Engineer: The target is an acetyltransferase (GNAT) family protein from Pseudomonadota.

Target sequence: MQIKPLTDKHDFHMAYPVMKQLRPHLLDEKQFIEQIQRQQLQNYVLLAMIEADDIIGLAGYRIQENLLYGRYLYVDDLVISESQRSAGYGARLLRAVMEIAKHHECDEFVLDTGLSMALAQKFYFRQGLLTQAIRFRNRLSQLV

Starting minibinder: LEKAIKEIFKELGIDDPDDKMFNAAKAFVEGAKKANPGQSDKQVLEQLKLQLAPMVQLGPKVFSEEDIVETLFNMAKNLSGESSVYSKYLQ

Folding the sequences together gives this model.
Amino acid sequence: MQIKPLTDKHDFHMAYPVMKQLRPHLLDEKQFIEQIQRQQLQNYVLLAMIEADDIIGLAGYRIQENLLYGRYLYVDDLVISESQRSAGYGARLLRAVMEIAKHHECDEFVLDTGLSMALAQKFYFRQGLLTQAIRFRNRLSQLV
Amino acid sequence: LEKAIKEIFKELGIDDPDDKMFNAAKAFVEGAKKANPGQSDKQVLEQLKLQLAPMVQLGPKVFSEEDIVETLFNMAKNLSGESSVYSKYLQ
């Protein structure tokens, strides 16, 4: 079992089918790779959990700073491949991201999930993470 | 304090015949007070309700009473600075 950041287009090619399980709207691999590369310019890191050359999990995160949280790590994406799911893999990957946050001296570890994502909510609650805020959004790109 | 916790349970529809949820809620309150000693009892109880409500809303089929009890204890440990997650790897 190895947990490491993905950095090049070949890595992102291998990650695409696993990330698509979490983000089914990603219909075009080339667009996915280009978006990850743009996100990398904004402090995004795509971390992979790998066993025997297979990606079994992905965590996308950013270390950022704002007036509310100070220096914090935000988890954009967290997914375990459906074909290799185990009760412990999600927790193991999340703990690895938490250790990254501690190593970078973050004050806060932050994420959110959708109101309809009952199993994700259960998972994050069981890790002892507290709910703090309601997220509101207005989707602008589809209203053009 | 204990009376207020039971009132929160009544408000949220929690039936706690063996006091497992009550004991977990007390642990949460203790951890929250340790994390921020300046907060009032009212503020701590409001925090408790803010955590309980979404867990109850998930429903017992998805998130059982035992899941909530374990979660409240884990929250208490995190709030008090005792991380059970990290103790596994140091021992």

All structures and effects on binding here are computed, not measured.

The first trial is Thr71Arg/Tyr86Arg. Binder Thr71 rests against target Phe125, while Tyr86 has no steady contact. Is the pair enhancing, neutral or detrimental?

Analyst: Detrimental in the prediction, with no reliable pose, so the starting design stays. Arg71 may crowd target Phe125 or repel Arg126, though either substitution could be responsible.

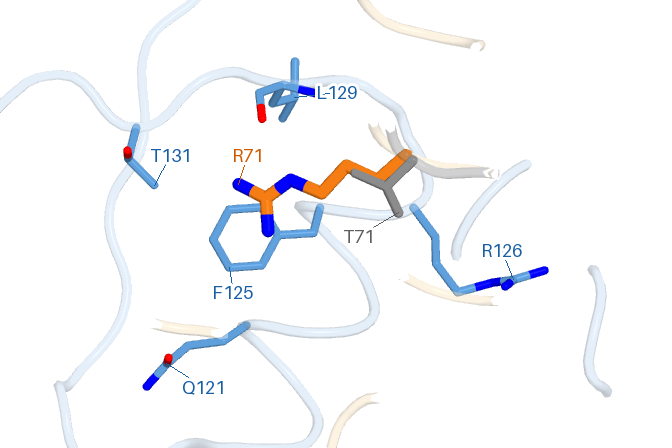
Thr71Arg overlaid on the earlier pose near target Phe125 and Arg126, with the old side chain gray, the new one orange and target residues blue. In every panel, a dashed line is a polar contact in that particular model; the description keeps to bonds found in a majority of the models.

Engineer: How would you describe the impact of Asp15Thr, in a binder loop with no steady target contact?

Analyst: Positive, most likely, and it carries forward. Thr15 makes no contact either, and binder Met75 loses its packing on target Phe125, so the contacts don't explain the gain.

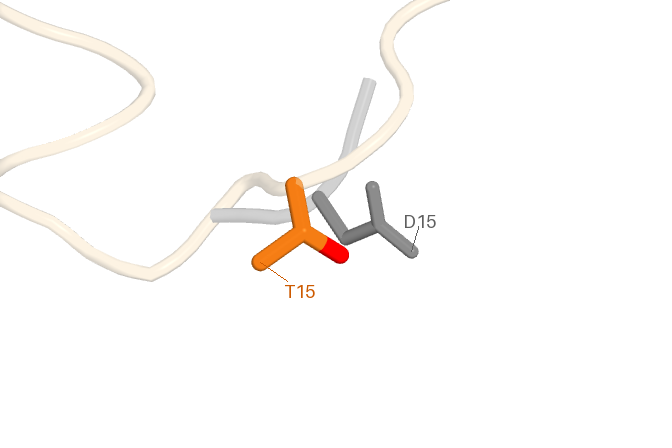
Asp15Thr, with no target residue close enough to draw.

Engineer: Binder Phe63 lies against target Lys122, Phe125 and Arg126, while Leu90 has no lasting contact. Is Phe63Ile/Leu90Ala deleterious?

Analyst: No, it is predicted to be neutral and isn't kept. Ile63 touches only target Phe125, Ala90 nothing, and binder Gln51 loses a hydrogen bond to Thr131. A smaller hydrophobic residue seems tolerable at 63.

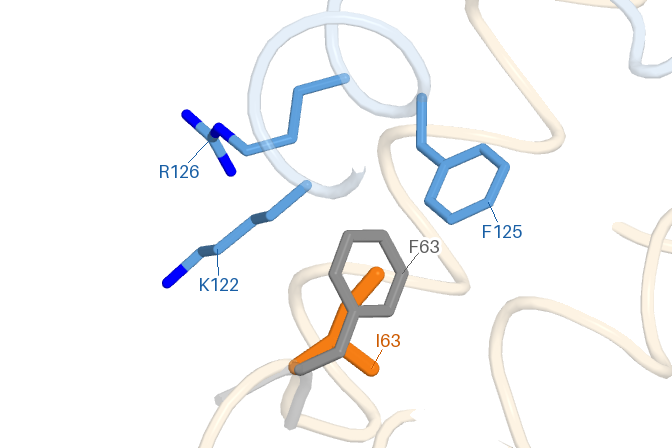
Phe63Ile with target Lys122, Phe125 and Arg126.

Engineer: Binder Pro54 touches target Phe125, and Glu70 forms a salt bridge with Arg126. Should I worry about Pro54Asn/Glu70Phe?

Analyst: No, it should enhance predicted binding, and it becomes the best design so far. Asn54 hydrogen-bonds to target Thr131, and Phe70 lies against Arg126. Binder Gln47 reaches target Leu130, Met75 regains Phe125, and Phe63 leaves Arg126. Aromatic rings pair well with arginine, and replacing proline may steady the helix, but neither substitution can be credited alone.

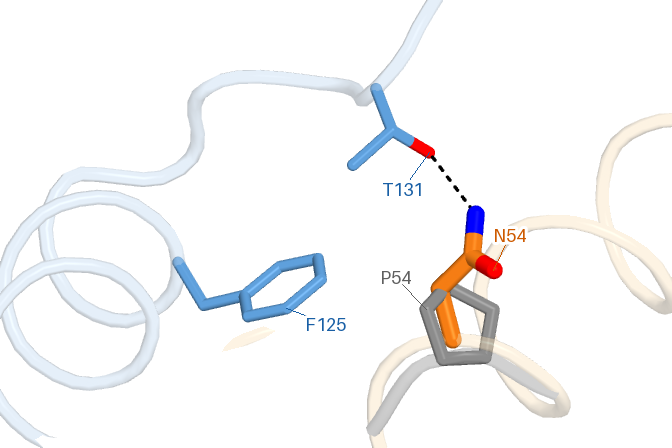
Pro54Asn with target Phe125 and Thr131.

Engineer: Binder Leu58 nestles against target Ala118, Gln121 and Phe125, and Val62's backbone hydrogen-bonds to Lys122. Is Leu58Glu/Val62Glu a gain, a loss or neutral?

Analyst: A large predicted loss, with no convincing pose, so it is dropped. Burying a charge where leucine covered a largely nonpolar patch is probably costly, and Glu62 may contribute.

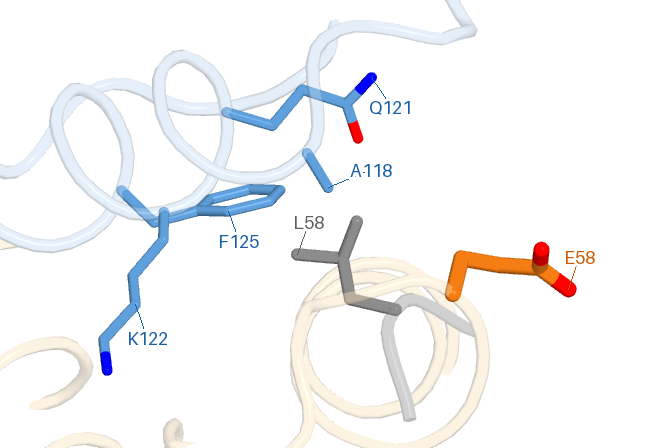
Leu58Glu with target Ala118, Gln121, Lys122 and Phe125.

Engineer: How would you classify Tyr86Gln? That binder tyrosine has no steady partner on the target.

Analyst: Neutral in the prediction, and not adopted. Gln86 finds no partner either. Binder Gln47 slips off target Leu130, which suggests that contact is dispensable.

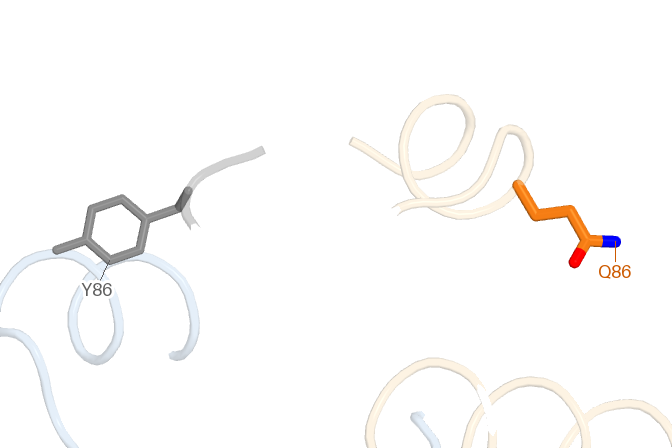
Tyr86Gln, with the old binder overlaid on the new pose and no target residue close enough to draw.

Engineer: Binder Asn54 hydrogen-bonds to target Thr131, and Met55 touches Phe125. What is the impact of Asn54Phe/Met55Lys?

Analyst: Negative, most likely, so both are discarded. Phe54 touches target Phe125 and Thr131, Lys55 touches Phe125, and binder Phe63 regains Arg126. However, hydrogen bonds from Asn54 and Gln51 to target Thr131 disappear, and binder Phe28 and Gln47 leave Leu130. The new packing apparently can't compensate, and lysine's charge may suit this greasy spot poorly.

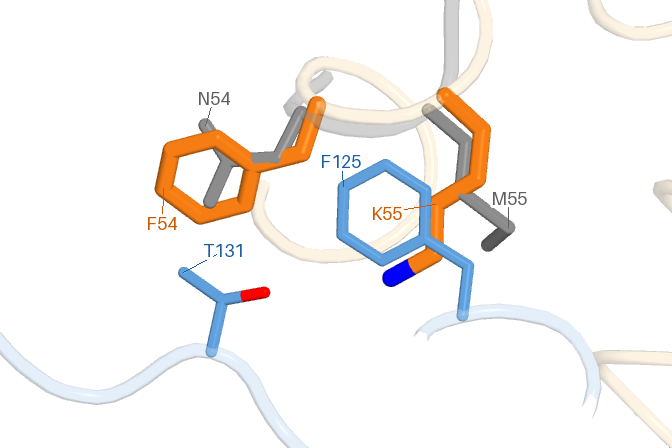
Asn54Phe/Met55Lys with target Phe125 and Thr131.

Engineer: Is Thr71Ile deleterious, given that the binder's threonine sits against target Phe125?

Analyst: Yes, it is predicted to be, and Thr71 stays. Ile71 touches target Phe125 and Arg126, and binder Val62 gains packing on Lys122, but Leu58 loses Ala118 and Phe125. The extra bulk may pry that part of the interface apart.

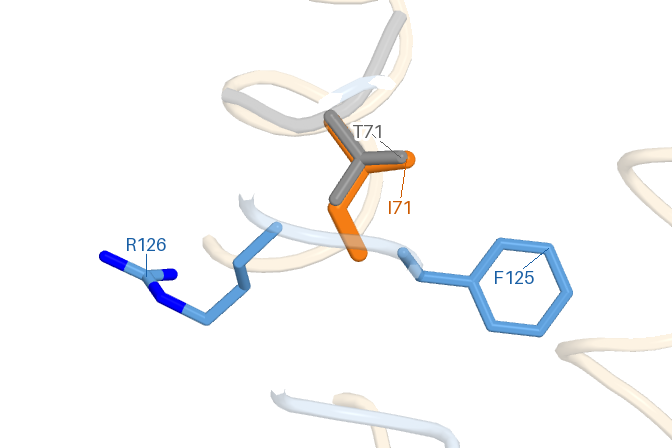
Thr71Ile with target Phe125 and Arg126.

Engineer: Binder Phe28 and Gln51 both touch target Leu130, and Gln51 hydrogen-bonds to Thr131's backbone and side chain. Is Phe28Leu/Gln51Leu cause for concern?

Analyst: Yes, binding is predicted to worsen greatly, with no dependable pose, and the pair is rejected. Leucine's side chain cannot make those hydrogen bonds, and a smaller residue at 28 may leave target Leu130 less covered.

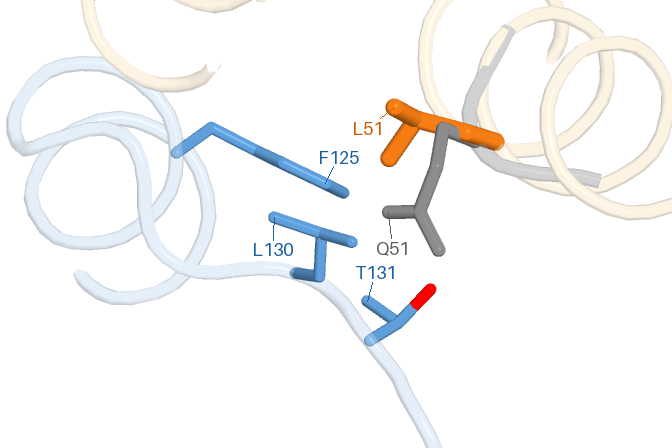
Gln51Leu overlaid on the earlier pose with target Phe125, Leu130 and Thr131.

Engineer: Binder Leu58 covers target Ala118, Gln121 and Phe125, while Leu79 meets Leu130. Which label fits Leu58Ala/Leu79His?

Analyst: A heavy predicted loss, so both leucines stay. No trustworthy pose emerges. Alanine probably leaves a gap, while histidine brings polarity to a hydrophobic contact, and either could do the damage.

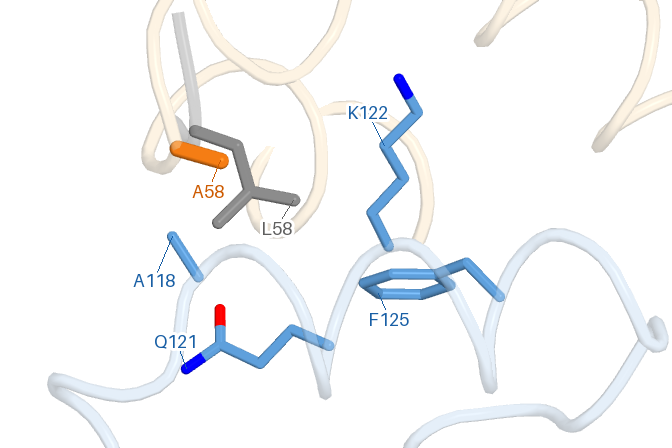
Leu58Ala with target Ala118, Gln121, Lys122 and Phe125.

Engineer: Classify Leu58Thr/Tyr86Thr. The binder's leucine covers that same patch, and the tyrosine has no steady contact.

Analyst: Strongly detrimental in the model, and not kept. Thr58 touches target Ala118 and hydrogen-bonds to Gln121, but misses Phe125. Thr86 reaches target Arg95, binder Val62 gains Leu119, and Gln47 loses Leu130. Since position 86 tolerated glutamine, losing leucine's nonpolar reach is the likelier cause.

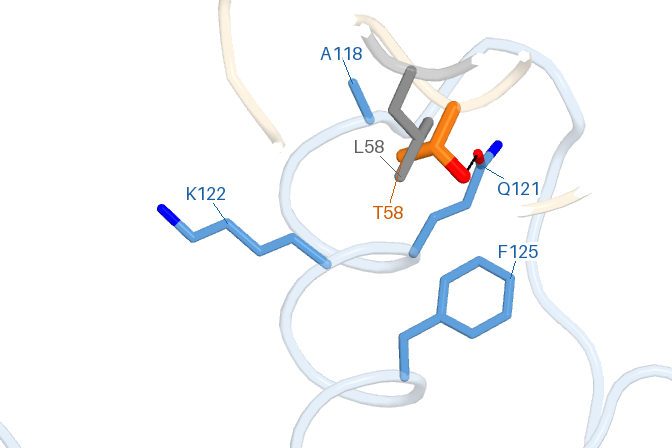
Leu58Thr with target Ala118, Gln121, Lys122 and Phe125.

Engineer: How would you describe Thr71Met, replacing the binder threonine beside target Phe125?

Analyst: Very negative, most likely, so it is set aside. Met71 touches target Lys122, Phe125 and Arg126, yet the broader contact doesn't help. As with isoleucine, there may be too little room.

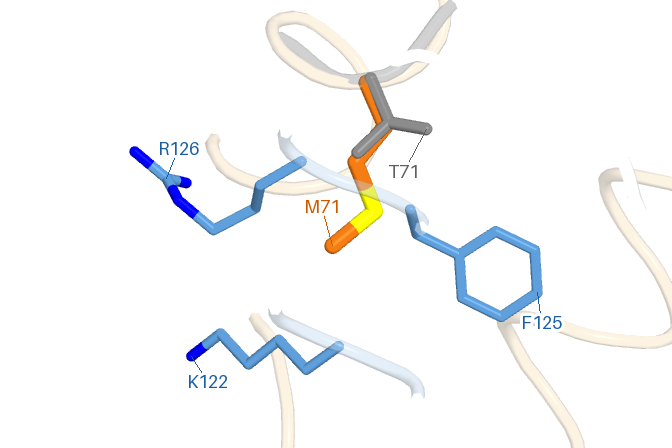
Thr71Met with target Lys122, Phe125 and Arg126.

Engineer: Is Thr71Trp/Met75Leu deleterious? Both original binder residues touch target Phe125, and Met75 also spans Gly128 and Leu130.

Analyst: Yes, severely so in the prediction, with no credible pose, and neither is retained. Tryptophan fits the pattern of crowding at 71, so this says little about Leu75 alone.

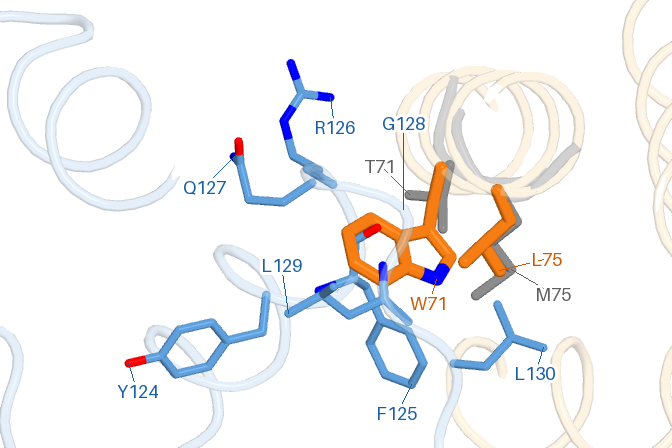
Thr71Trp/Met75Leu overlaid on the earlier pose with target residues Tyr124 through Leu130.

Engineer: Binder Phe70 lies against target Arg126, and Leu90 has no steady contact. Should Phe70Lys/Leu90Ala worry me?

Analyst: Yes, predicted binding falls sharply, and the pair is dropped. Lys70 puts a positive charge beside target Arg126, although binder Asp67 gains packing there. Ala90 makes no contact and appeared earlier in a neutral pair, so repulsion and the lost ring are the likelier causes.

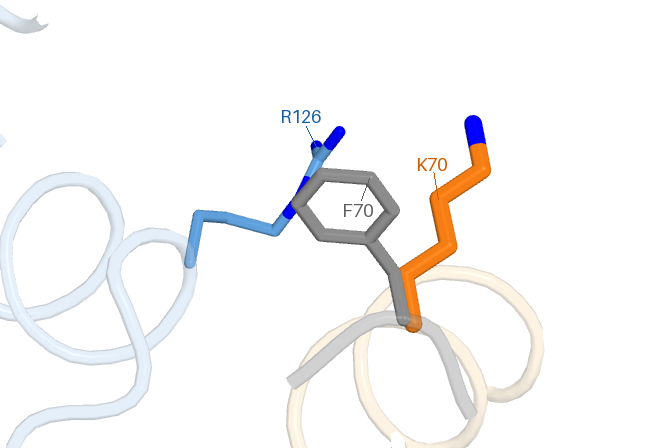
Phe70Lys with target Arg126.

Engineer: Binder Lys10 has no lasting target contact, and Thr71 touches target Phe125. Is Lys10Arg/Thr71Ser a gain, a loss or neutral?

Analyst: A predicted gain, making this the best design so far. Ser71 still touches target Phe125 and now hydrogen-bonds to the backbone of Phe125 and Arg126. Shedding a methyl group plausibly lets the hydroxyl settle closer. Arg10 makes no contact, though it could contribute indirectly.

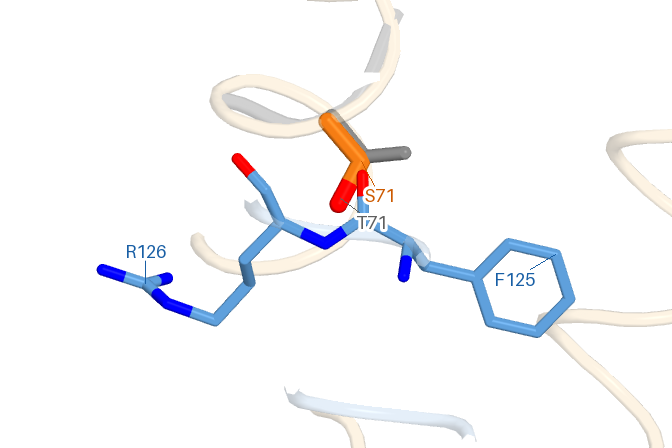
Thr71Ser with target Phe125 and Arg126.

Engineer: How would you classify Asp18Ser, at a binder loop position with no steady target contact?

Analyst: Neutral by prediction, so Asp18 stays. Serine doesn't engage the target either, and the charge here seems unimportant.

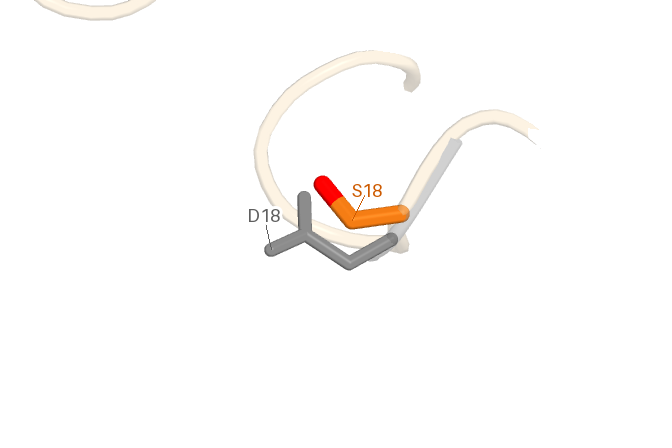
Asp18Ser, with no target residue close enough to draw.

Engineer: Binder Gln51 touches target Leu130 and hydrogen-bonds to Thr131. What impact does Gln51Ser have?

Analyst: Negative, most likely, and glutamine stays. Ser51 only grazes target Leu130 and makes no hydrogen bond to Thr131. Polarity alone seems insufficient without glutamine's length.

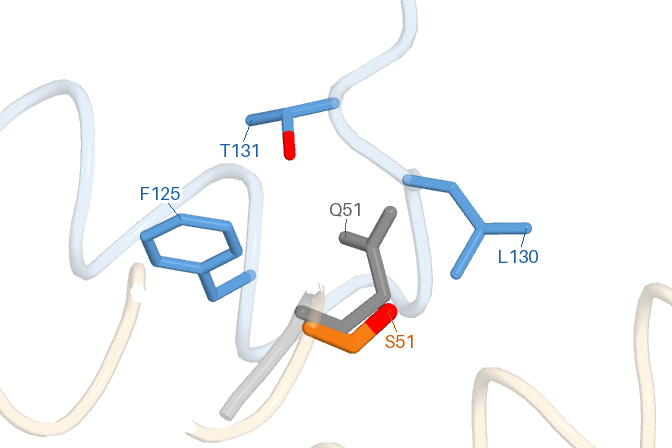
Gln51Ser with target Phe125, Leu130 and Thr131.

Engineer: Is Ser40Thr/Ser87Tyr deleterious? Neither binder serine holds a contact with the target.

Analyst: No, it is predicted to be neutral and isn't carried forward. Neither replacement forms a steady contact, which probably explains the indifference.

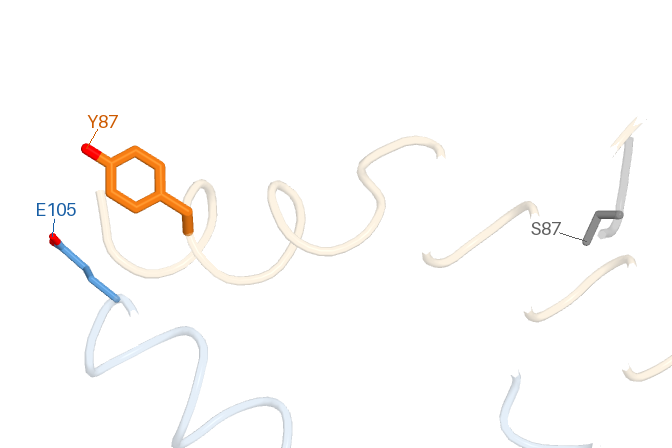
Ser87Tyr near target Glu105, with the old binder overlaid on the new pose.

Engineer: Binder Asp18 and Gln57 both lack steady target contacts. Need I worry about Asp18Ser/Gln57Lys?

Analyst: No, it seems to leave predicted binding alone, and the best design so far stands. Neither new residue engages the target, even though Lys57 is next to binder Leu58.

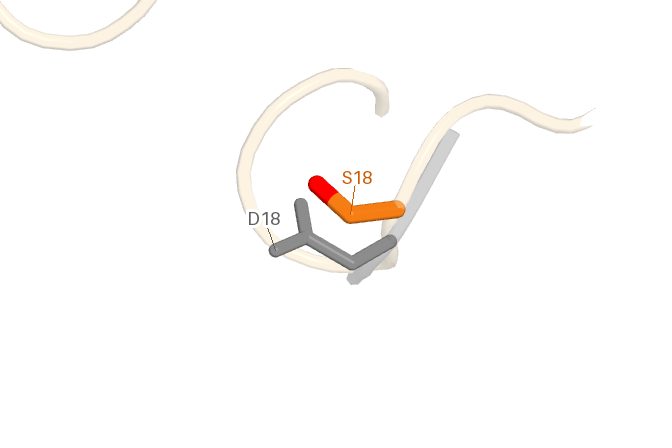
Asp18Ser, with no target residue within drawing range.

Engineer: Which design is best overall?

Analyst: The one carrying Lys10Arg/Asp15Thr/Pro54Asn/Glu70Phe/Thr71Ser. It is predicted to bind far better than the start, with a confidently modelled interface.

Final sequence: LEKAIKEIFRELGITDPDDKMFNAAKAFVEGAKKANPGQSDKQVLEQLKLQLANMVQLGPKVFSEEDIVFSLFNMAKNLSGESSVYSKYLQ

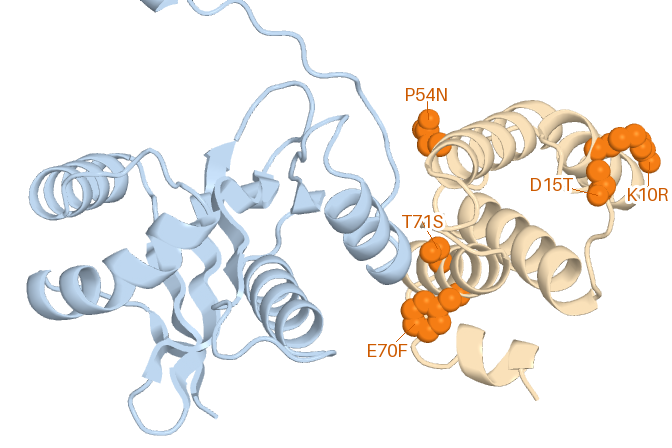
The whole final complex, with the target pale blue, the binder pale orange and side chains that differ from the start as orange spheres.

Engineer: What does this target want from a binder?

Analyst: The predictions favor hydrophobic cover over two target residues: Phe125, met by binder Met55, Leu58, Phe63 and Met75, and Leu130, met by Phe28, Met75 and Leu79. Leucine looks especially valuable at 58, although its replacements all came with a second substitution.

Around that cover, they favor well-placed polar groups. Binder position 51 needs glutamine's reach to target Thr131, with Asn54 alongside. Position 71 suits a small hydroxyl side chain, which joins Asn74 and Asn78 in hydrogen-bonding to the target backbone from Phe125 to Gly128. Binder Asp67 pairs with target Lys122 and Arg126, and an aromatic ring at 70 lies against Arg126.

The predictions argue against bulk at binder position 71, small or charged residues at 58, shortening Gln51 or removing its amide, and positive charge beside target Arg126.